# Side-chain swaps in an antibody Fv designed against arsenate reductase

The binding site on *Streptomyces* arsenate reductase posed a problem of mixed chemistry. Acidic side chains lay close to arginines, with small polar and aliphatic residues between them, so a binder had to accommodate both charges while displacing water from a largely polar surface.

Target sequence: MEIWINPACSKCRSALTLLDAEGADYTVRRYLEDVPSQGEIREVLERLGLEPWDITRTGEAAAGELGLKEWPRDAGSRERWIAALAEHPELIQRPIITAEDGTAVVARSEDAVRDALSRQTPDA

Starting Fv: VH: EVQLVESGGGLVQPGGSLRLSCAASGFTSSYFPMHWVRQAPGKGLEWVASIDLYKGTTYYADSVKGRFTISADTSKNTAYLQMNSLRAEDTAVYYCAREGRVGEFIEIAYWGQGTLVTVSS VL: DIQMTQSPSSLSASVGDRVTITCRASQSIYRRLAWYQQKPGKAPKLLIYSASNLQSGVPSRFSGSRSGTDFTLTISSLQPEDFATYYCQQSRSYPWTFGQGTKVEIK

Structure prediction before any mutation:
């Protein structure tokens, strides 16, 4: 289990508190410091089953400067959106948890964190 | 747009073998797990097998362990169920199912039409 | 293994009736519970996911709730198209298990 964290984000802190209370083994990625590549973002989107605009924080200054609200949201524009997220990682919605089964979730609620926990390899 | 199509069902004698296929199309992700669920005539739903497409980890119901093998070919977007040592109690409609994004969660959202397997002498 | 005990196994109801179907898990499954509707000759259809969330395109007369390990599917006002068999299913741990099903028939 890996979790993409901004420590200043209350949803990130709530997710970590829940994971710790459940005794989960996880690794942390501080994605604003250890910035994901376009390839890593593309893979995470596939694990999420989402498009890049689905995980873009349009309230960030970078979103306004780029005019993201006016960008097309179609297959032809997908790589342009991914490039923007890689260049401006503050645009990435967080936290993101990648489960052991290779799926991922944007874990902004207790239920979403518990969904990711349920996808861990069971004790055998 | 999203489709799951099963094939390979039919009539087979006890002790025989069949291979079921599930062709997936219209999916934007290759990571969501695939499942086989069966339903005997007039009976309820029974989970049979699952495969995750990241590590290739497989899971089986106790009733089929050692006899059935689930596999996947991600280059063809196809899952398989190899059924060996078939018994009369394996007679059922076999559904292919796949998980997808549903709100904040991943749930079984896609089902095929089912393929009938009849095990009879 | 987690057993799902679903009740009743069948019921007869009239259009407009309030229908309640229950499932009990043999141990905690959190909210890893889905409800499916199945009509004869058709594949199951997802109605409710994560115990209480309505799938897109499902009428608002369907609702789900959880109290501990007890889960409830409610149809507030039964319609002619709701005569079907309903299944609960846990996805907390393998083996995944279904309830036995509840057949809802017209009275």
């Amino acid at each position: 289990m890996e979790i993409w964290i901004n420590p200043a984000c209350s949803k990130c802190r709530s997710a970590l508190t829940l994971l710790d209370a459940e005794g989960a083994d996880y690794t942390v990625r501080r994605y604003l410091e250890d910035v994901p590549s376009q390839g890593e973002i593309r893979e995470v989107l596939e694990r999420l089953g989402l498009e890049p605009w689905d995980i873009t924080r349009t309230g960030e200054a970078a979103a306004g400067e780029l005019g993201l609200k006016e960008w097309p949201r179609d297959a032809g524009s997908r790589e342009r959106w991914i490039a923007a997220l890689a260049e401006h990682p503050e645009l990435i919605q967080r936290p993101i948890i990648t489960a052991e089964d290779g799926t991922a979730v944007v874990a902004r609620s207790e239920d979403a964190v518990r969904d990711a926990l349920s996808r861990q390899t069971p004790d055998a | 747009e999203v489709q799951l199509v099963e094939s390979g069902g039919g009539l087979v004698q006890p002790g025989g073998s069949l291979r079921l296929s599930c062709a997936a199309s219209g999916f934007t992700s290759s990571y969501f797990p695939m499942h086989w669920v069966r339903q005997a005539p007039g009976k309820g739903l029974e989970w049979v097998a699952s495969i995750d497409l990241y590590k290739g980890t497989t899971y089986y119901a106790d009733s089929v362990k050692g006899r059935f093998t689930i596999s996947a070919d991600t280059s063809k977007n196809t899952a398989y169920l190899q059924m060996n040592s078939l018994r009369a109690e394996d007679t059922a409609v076999y559904y292919c199912a796949r998980e997808g994004r549903v709100g904040e969660f991943i749930e079984i959202a896609y089902w095929g039409q089912g393929t009938l397997v009849t095990v009879s002498s | 293994d987690i057993q799902m005990t679903q009740s009743p196994s069948s019921l007869s109801a009239s259009v407009g009736d309030r229908v309640t179907i229950t499932c009990r898990a043999s141990q905690s499954i959190y909210r890893r519970l889905a409800w499916y509707q199945q009509k004869p000759g058709k594949a199951p259809k997802l109605l409710i996911y994560s115990a209480s969330n309505l799938q897109s395109g499902v009428p608002s007369r369907f609702s789900g709730s959880r109290s501990g390990t007890d889960f409830t599917l409610t149809i507030s006002s039964l319609q002619p198209e709701d005569f079907a068999t309903y299944y609960c299913q846990q996805s907390r741990s393998y083996p995944w298990t279904f309830g036995q099903g509840t057949k809802v028939e017209i009275k």

All structures and binding effects described here were predicted by computation, and none was measured in a laboratory. The prefixes H: and L: mark the binder's heavy and light chains, and target residues carry no prefix. Numbering is sequential along each chain. Each mutant was compared with its parent sequence, the best design up to that point.

## 1. H:Ser29Gly + H:Phe105Tyr

The H:Ser29Gly + H:Phe105Tyr mutant was predicted to be a looser binder than the parent sequence and was dropped. In the parent, H:Ser29 in CDR-H1 hydrogen-bonded to the Glu46 backbone, and H:Phe105 in CDR-H3 rested against Asp111 and Asp115. Glycine removed a hydroxyl and tyrosine added one, but the mutant could not be placed reliably, and neither swap could be blamed alone.

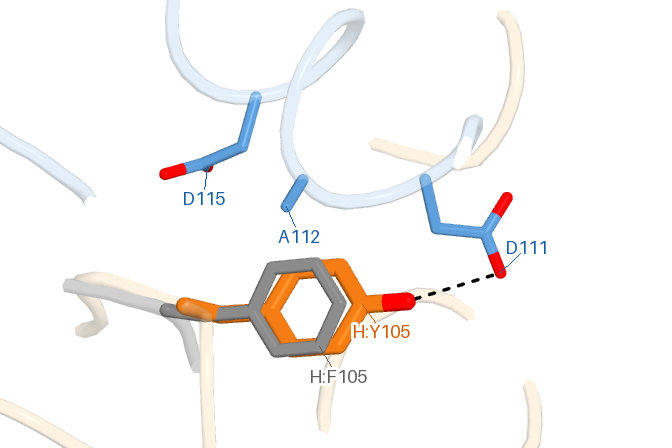
H:Phe105Tyr near Asp111, Ala112 and Asp115, with the old side chain gray, the new one orange and target residues blue. Here and below, any dashes link polar atoms that lie close in one sampled model; the discussion ignores those that don't recur across predictions.

## 2. H:Pro33Tyr

H:Pro33Tyr greatly weakened predicted binding and was discarded. This CDR-H1 proline had only grazed Asp101, Thr103 and Arg119. No dependable model of the mutant complex emerged, but the site may have lacked room for tyrosine.

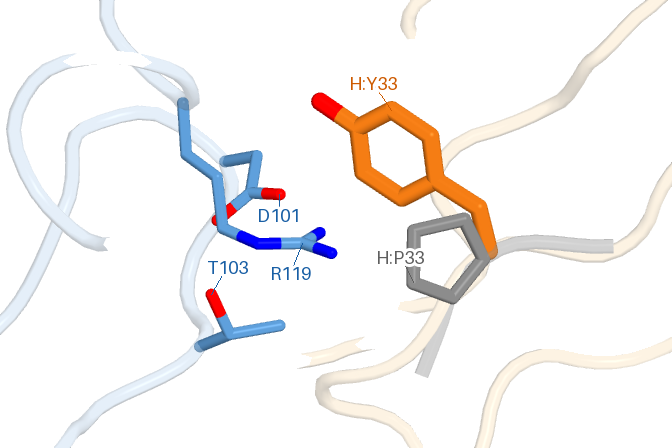
H:Pro33Tyr laid onto the parent's pose, beside target Asp101, Thr103 and Arg119.

## 3. H:Phe105Trp + L:Arg32Thr

With H:Phe105Trp + L:Arg32Thr in place, modelled binding fell sharply, and the parent sequence was kept. L:Arg32 in CDR-L1 had formed a salt bridge with Asp115 and a hydrogen bond to Ser118, despite lying near Arg119. Threonine could not supply that charge, and tryptophan enlarged the ring that had faced Asp111 and Asp115. Either could have hurt, although the mutant's position on the target was uncertain.

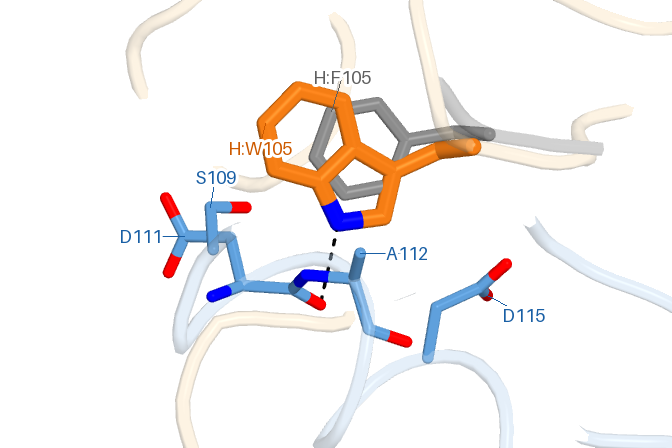
H:Phe105Trp with target Ser109, Asp111, Ala112 and Asp115.

## 4. H:Glu107Pro

Given H:Glu107Pro, computed binding dropped steeply, and the swap was rejected. The glutamate had sat near the like-charged Asp115, so its contacts did not explain the loss, and the mutant gave no trustworthy pose. Proline restricts the backbone and lacks an amide hydrogen, so it may have distorted CDR-H3.

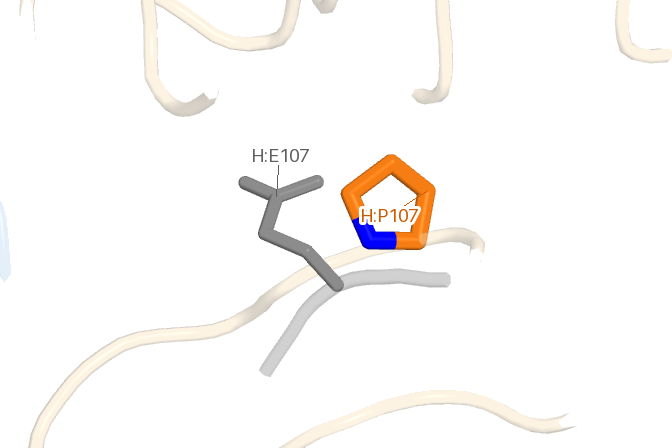
H:Glu107Pro laid onto the parent's pose, with no target residue close enough to be drawn.

## 5. H:Tyr31Asn

For predicted binding, H:Tyr31Asn was strongly detrimental, and it was not retained. The CDR-H1 tyrosine had hydrogen-bonded to Glu43 and lain against Glu43, Glu46 and Arg47. The mutant's binding mode was unresolved, but asparagine was probably too small to cover this helical surface.

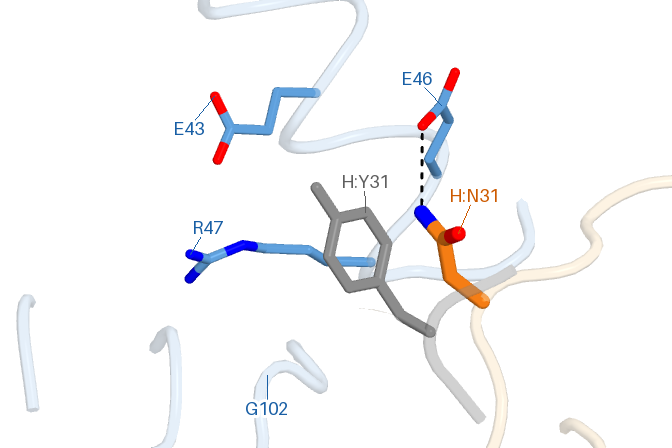
H:Tyr31Asn with target Glu43, Glu46, Arg47 and Gly102.

## 6. H:Asp52Glu + H:Ala109Pro

The H:Asp52Glu + H:Ala109Pro mutant was predicted to be a tighter binder and became the parent sequence. In CDR-H2, aspartate had scarcely reached Asp101, whereas the longer glutamate packed against it despite their shared charge. Neither alanine nor proline at H:109 made lasting contact with the target.

Hydrogen bonds also rearranged nearby. H:Ser29 switched from the backbone of Glu46 to its side chain, H:Tyr31 gained a backbone-to-backbone bond with Glu46, and H:Tyr54 gained a bond to Glu43, while H:Ser30 lost its bonds to Glu46. Added packing or a stiffer CDR-H3 base could have helped, but the swaps were not tested separately.

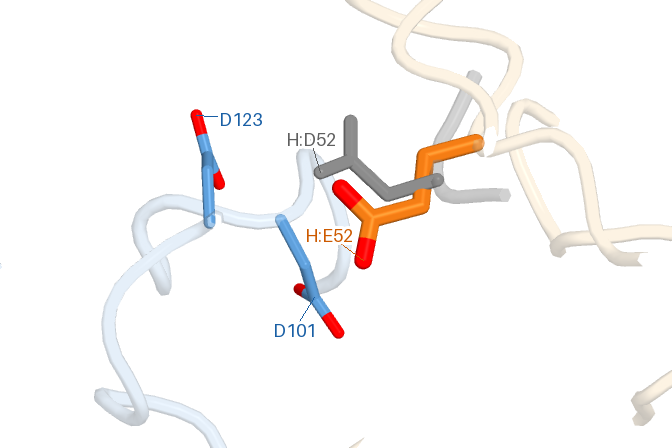
H:Asp52Glu with target Asp101 and Asp123.

## 7. H:Ser29His

H:Ser29His left modelled binding about unchanged, and serine was kept. Histidine still lay against Glu46 but lost serine's hydrogen bond to it. That bond may have contributed little, or the larger side chain may have compensated.

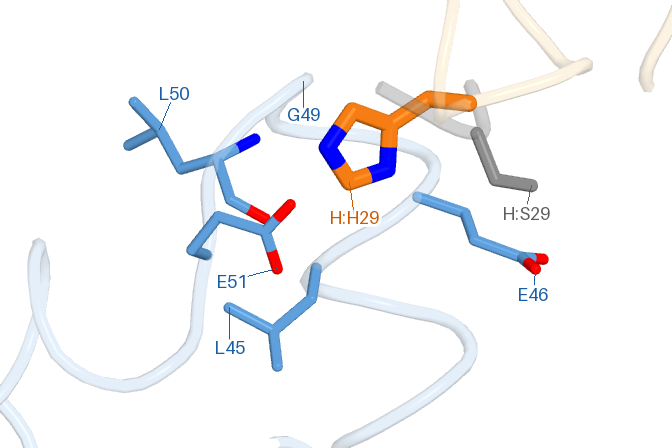
H:Ser29His with target Leu45, Glu46, Gly49, Leu50 and Glu51.

## 8. H:Glu104Met

With H:Glu104Met in place, predicted binding fell far below that of the parent sequence, which was retained. Methionine preserved this CDR-H3 position's packing against Ala112 but lost the hydrogen bond to Ser109, suggesting that the polar tip mattered. H:Arg101 also lost contact with Val105, and the bonds around Glu46 reverted toward their starting arrangement, so the cost may not have been purely local.

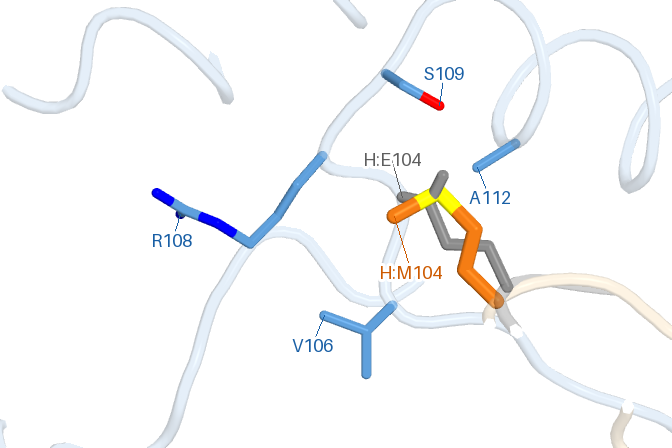
H:Glu104Met with target Val106, Arg108, Ser109 and Ala112.

## 9. H:Tyr31Trp + H:Pro33Ser

Given H:Tyr31Trp + H:Pro33Ser, computed binding dropped greatly, and neither swap was carried forward. Tryptophan still covered Glu46 and Arg47, but a different hydrogen bond to Glu46 replaced the backbone-to-backbone one. Serine lost proline's faint contact with Thr103.

Elsewhere, H:Tyr54 lost its bond to Glu43 and replaced H:Glu52 against Asp101, while L:Tyr30 gained a bond to Asp111. A bulkier ring, a more flexible CDR-H1 or both may have disturbed the fit.

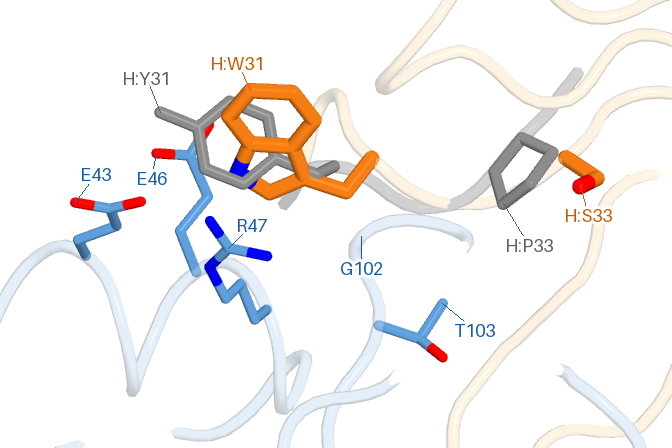
H:Tyr31Trp + H:Pro33Ser with target Glu43, Glu46, Arg47, Gly102 and Thr103.

## 10. L:Arg32Glu

L:Arg32Glu was highly detrimental to predicted binding and was discarded. Arginine had paired with Asp115 and leaned on Ser118 and Arg119. Glutamate might have complemented Arg119, but the mutant could not be positioned with confidence. Trading the Asp115 salt bridge for repulsion was a plausible cause, consistent with the earlier mutant containing L:Arg32Thr, which also lacked the positive charge.

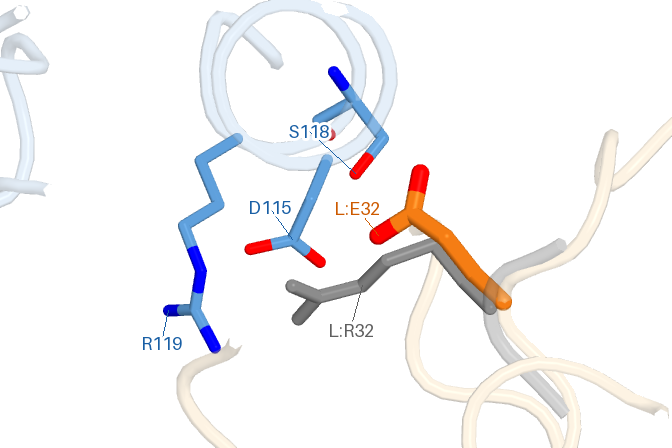
L:Arg32Glu laid onto the parent's pose, beside target Asp115, Ser118 and Arg119.

## 11. H:Tyr31Lys

The H:Tyr31Lys mutant was modelled as a looser binder than the parent sequence and was set aside. Lysine stayed against Glu46 but lost the backbone hydrogen bond to it and the packing against Arg47. Although nearby glutamates might attract a positive charge, a flexible chain apparently covered this patch less well than a ring, and Arg47 may have repelled it.

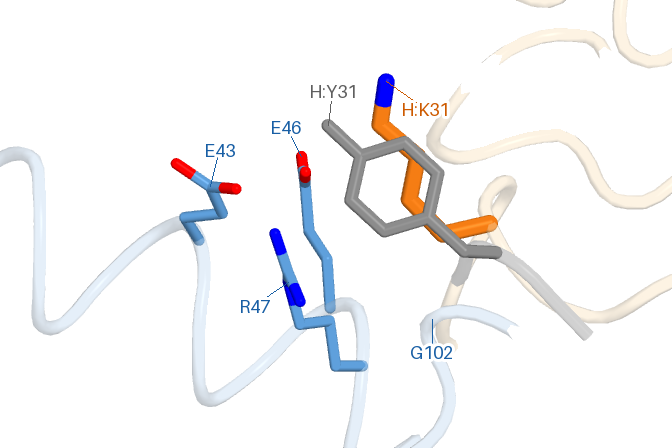
H:Tyr31Lys with target Glu43, Glu46, Arg47 and Gly102.

## 12. H:Thr28Asp + L:Ser93Thr

H:Thr28Asp + L:Ser93Thr severely weakened predicted binding, so the parent sequence stood. H:Thr28 in CDR-H1 had hydrogen-bonded to Glu51, whereas aspartate put a negative charge beside it. Position L:93 in CDR-L3 had no persistent target contact before or after.

The binder shifted, losing the packing of H:Arg101 with Val105 and of L:Arg32 with Arg119, along with the hydrogen bond from L:Arg92 to the Ser118 backbone. Repulsion from Glu51 was the likelier cause, though neither swap was isolated.

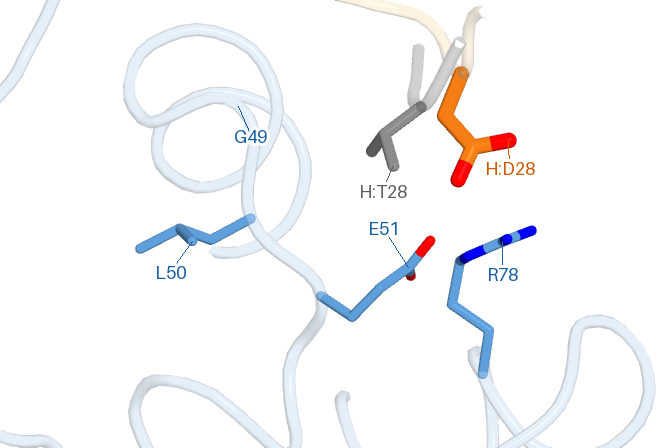
H:Thr28Asp with target Gly49, Leu50, Glu51 and Arg78.

## 13. H:Tyr31Phe

With H:Tyr31Phe in place, predicted binding rose, and the mutant became the parent sequence. Phenylalanine kept both the backbone hydrogen bond with Glu46 and the packing against Glu46 and Arg47, so contacts alone did not explain the gain.

The tyrosine's original bond to Glu43 was already absent in the parent, and removing an unpartnered hydroxyl may have lowered the cost of shedding water. Together with the asparagine, lysine and less conclusive tryptophan mutants, this suggested a preference for a six-membered aromatic ring.

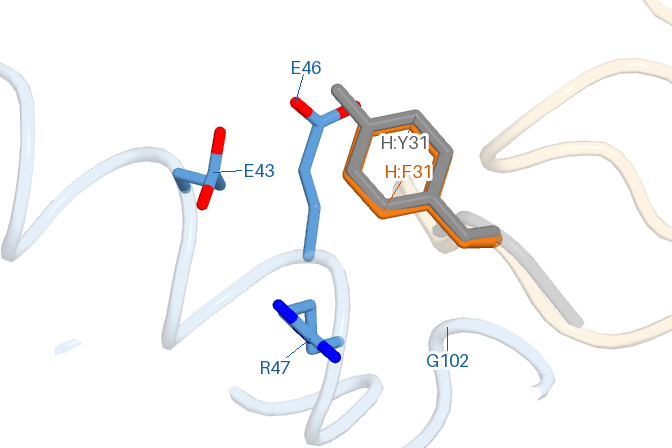
H:Tyr31Phe with target Glu43, Glu46, Arg47 and Gly102.

## 14. H:Tyr54Ser + H:Ile106Val

Given H:Tyr54Ser + H:Ile106Val, modelled binding dropped sharply, and both swaps were rejected. H:Tyr54 in CDR-H2 had hydrogen-bonded to Glu43 and Arg47 and rested against them and Gly102. H:Ile106 in CDR-H3 had contacted Thr103 and Arg119. Both swaps shortened side chains and probably sacrificed packing, but the mutant complex was too uncertain to confirm this, and their effects could not be separated.

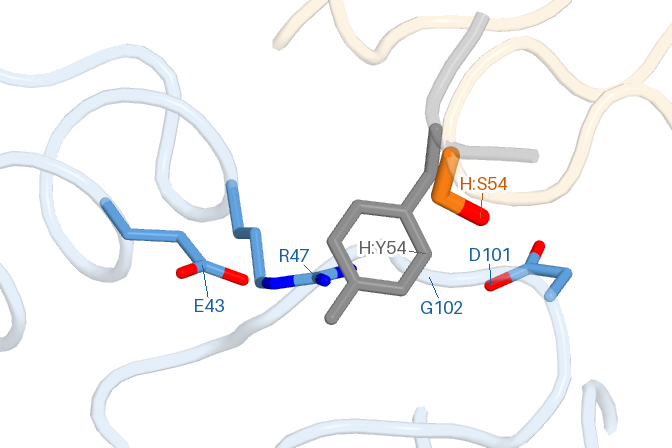
H:Tyr54Ser with target Glu43, Arg47, Asp101 and Gly102.

## Final design and target preferences

The best design carried H:Tyr31Phe + H:Asp52Glu + H:Ala109Pro. It was predicted to bind far better than the starting Fv, with moderate confidence in the modelled interface.

Final Fv: VH: EVQLVESGGGLVQPGGSLRLSCAASGFTSSFFPMHWVRQAPGKGLEWVASIELYKGTTYYADSVKGRFTISADTSKNTAYLQMNSLRAEDTAVYYCAREGRVGEFIEIPYWGQGTLVTVSS VL: DIQMTQSPSSLSASVGDRVTITCRASQSIYRRLAWYQQKPGKAPKLLIYSASNLQSGVPSRFSGSRSGTDFTLTISSLQPEDFATYYCQQSRSYPWTFGQGTKVEIK

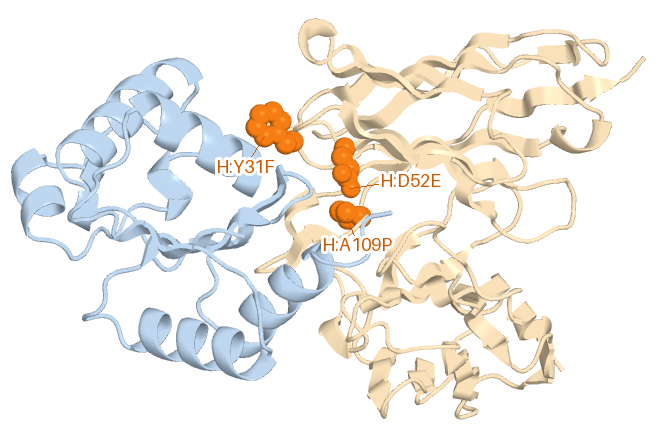
The whole final complex, with the target pale blue, the binder pale orange and side chains that differ from the start as orange spheres.

Along the helix bearing Glu43, Glu46 and Arg47, the predictions favored aromatic coverage: phenylalanine at H:31 and probably a hydrogen-bonding tyrosine at H:54. Elsewhere they favored a hydrogen-bond acceptor at H:104 for Ser109 and a positive charge at L:32 for Asp115. H:Glu52 and H:Pro109 were supported only as a pair, while H:29 tolerated serine or histidine.

Several contacts in the final model were never varied. These included salt bridges from H:Glu99 to Arg119 and from L:Arg31 to Asp111, hydrogen bonds from H:Arg101 to the Leu48 and Ala104 backbones, and packing of H:Phe32 against Leu48, Gly49 and Thr103.

The predictions disfavored asparagine or lysine at H:31, tyrosine in place of H:Pro33, methionine at H:104, proline at H:107 and charge reversal at L:32. Paired swaps gave less direct evidence against an acid beside Glu51, larger rings at H:31 or H:105, and smaller side chains at H:54 or H:106.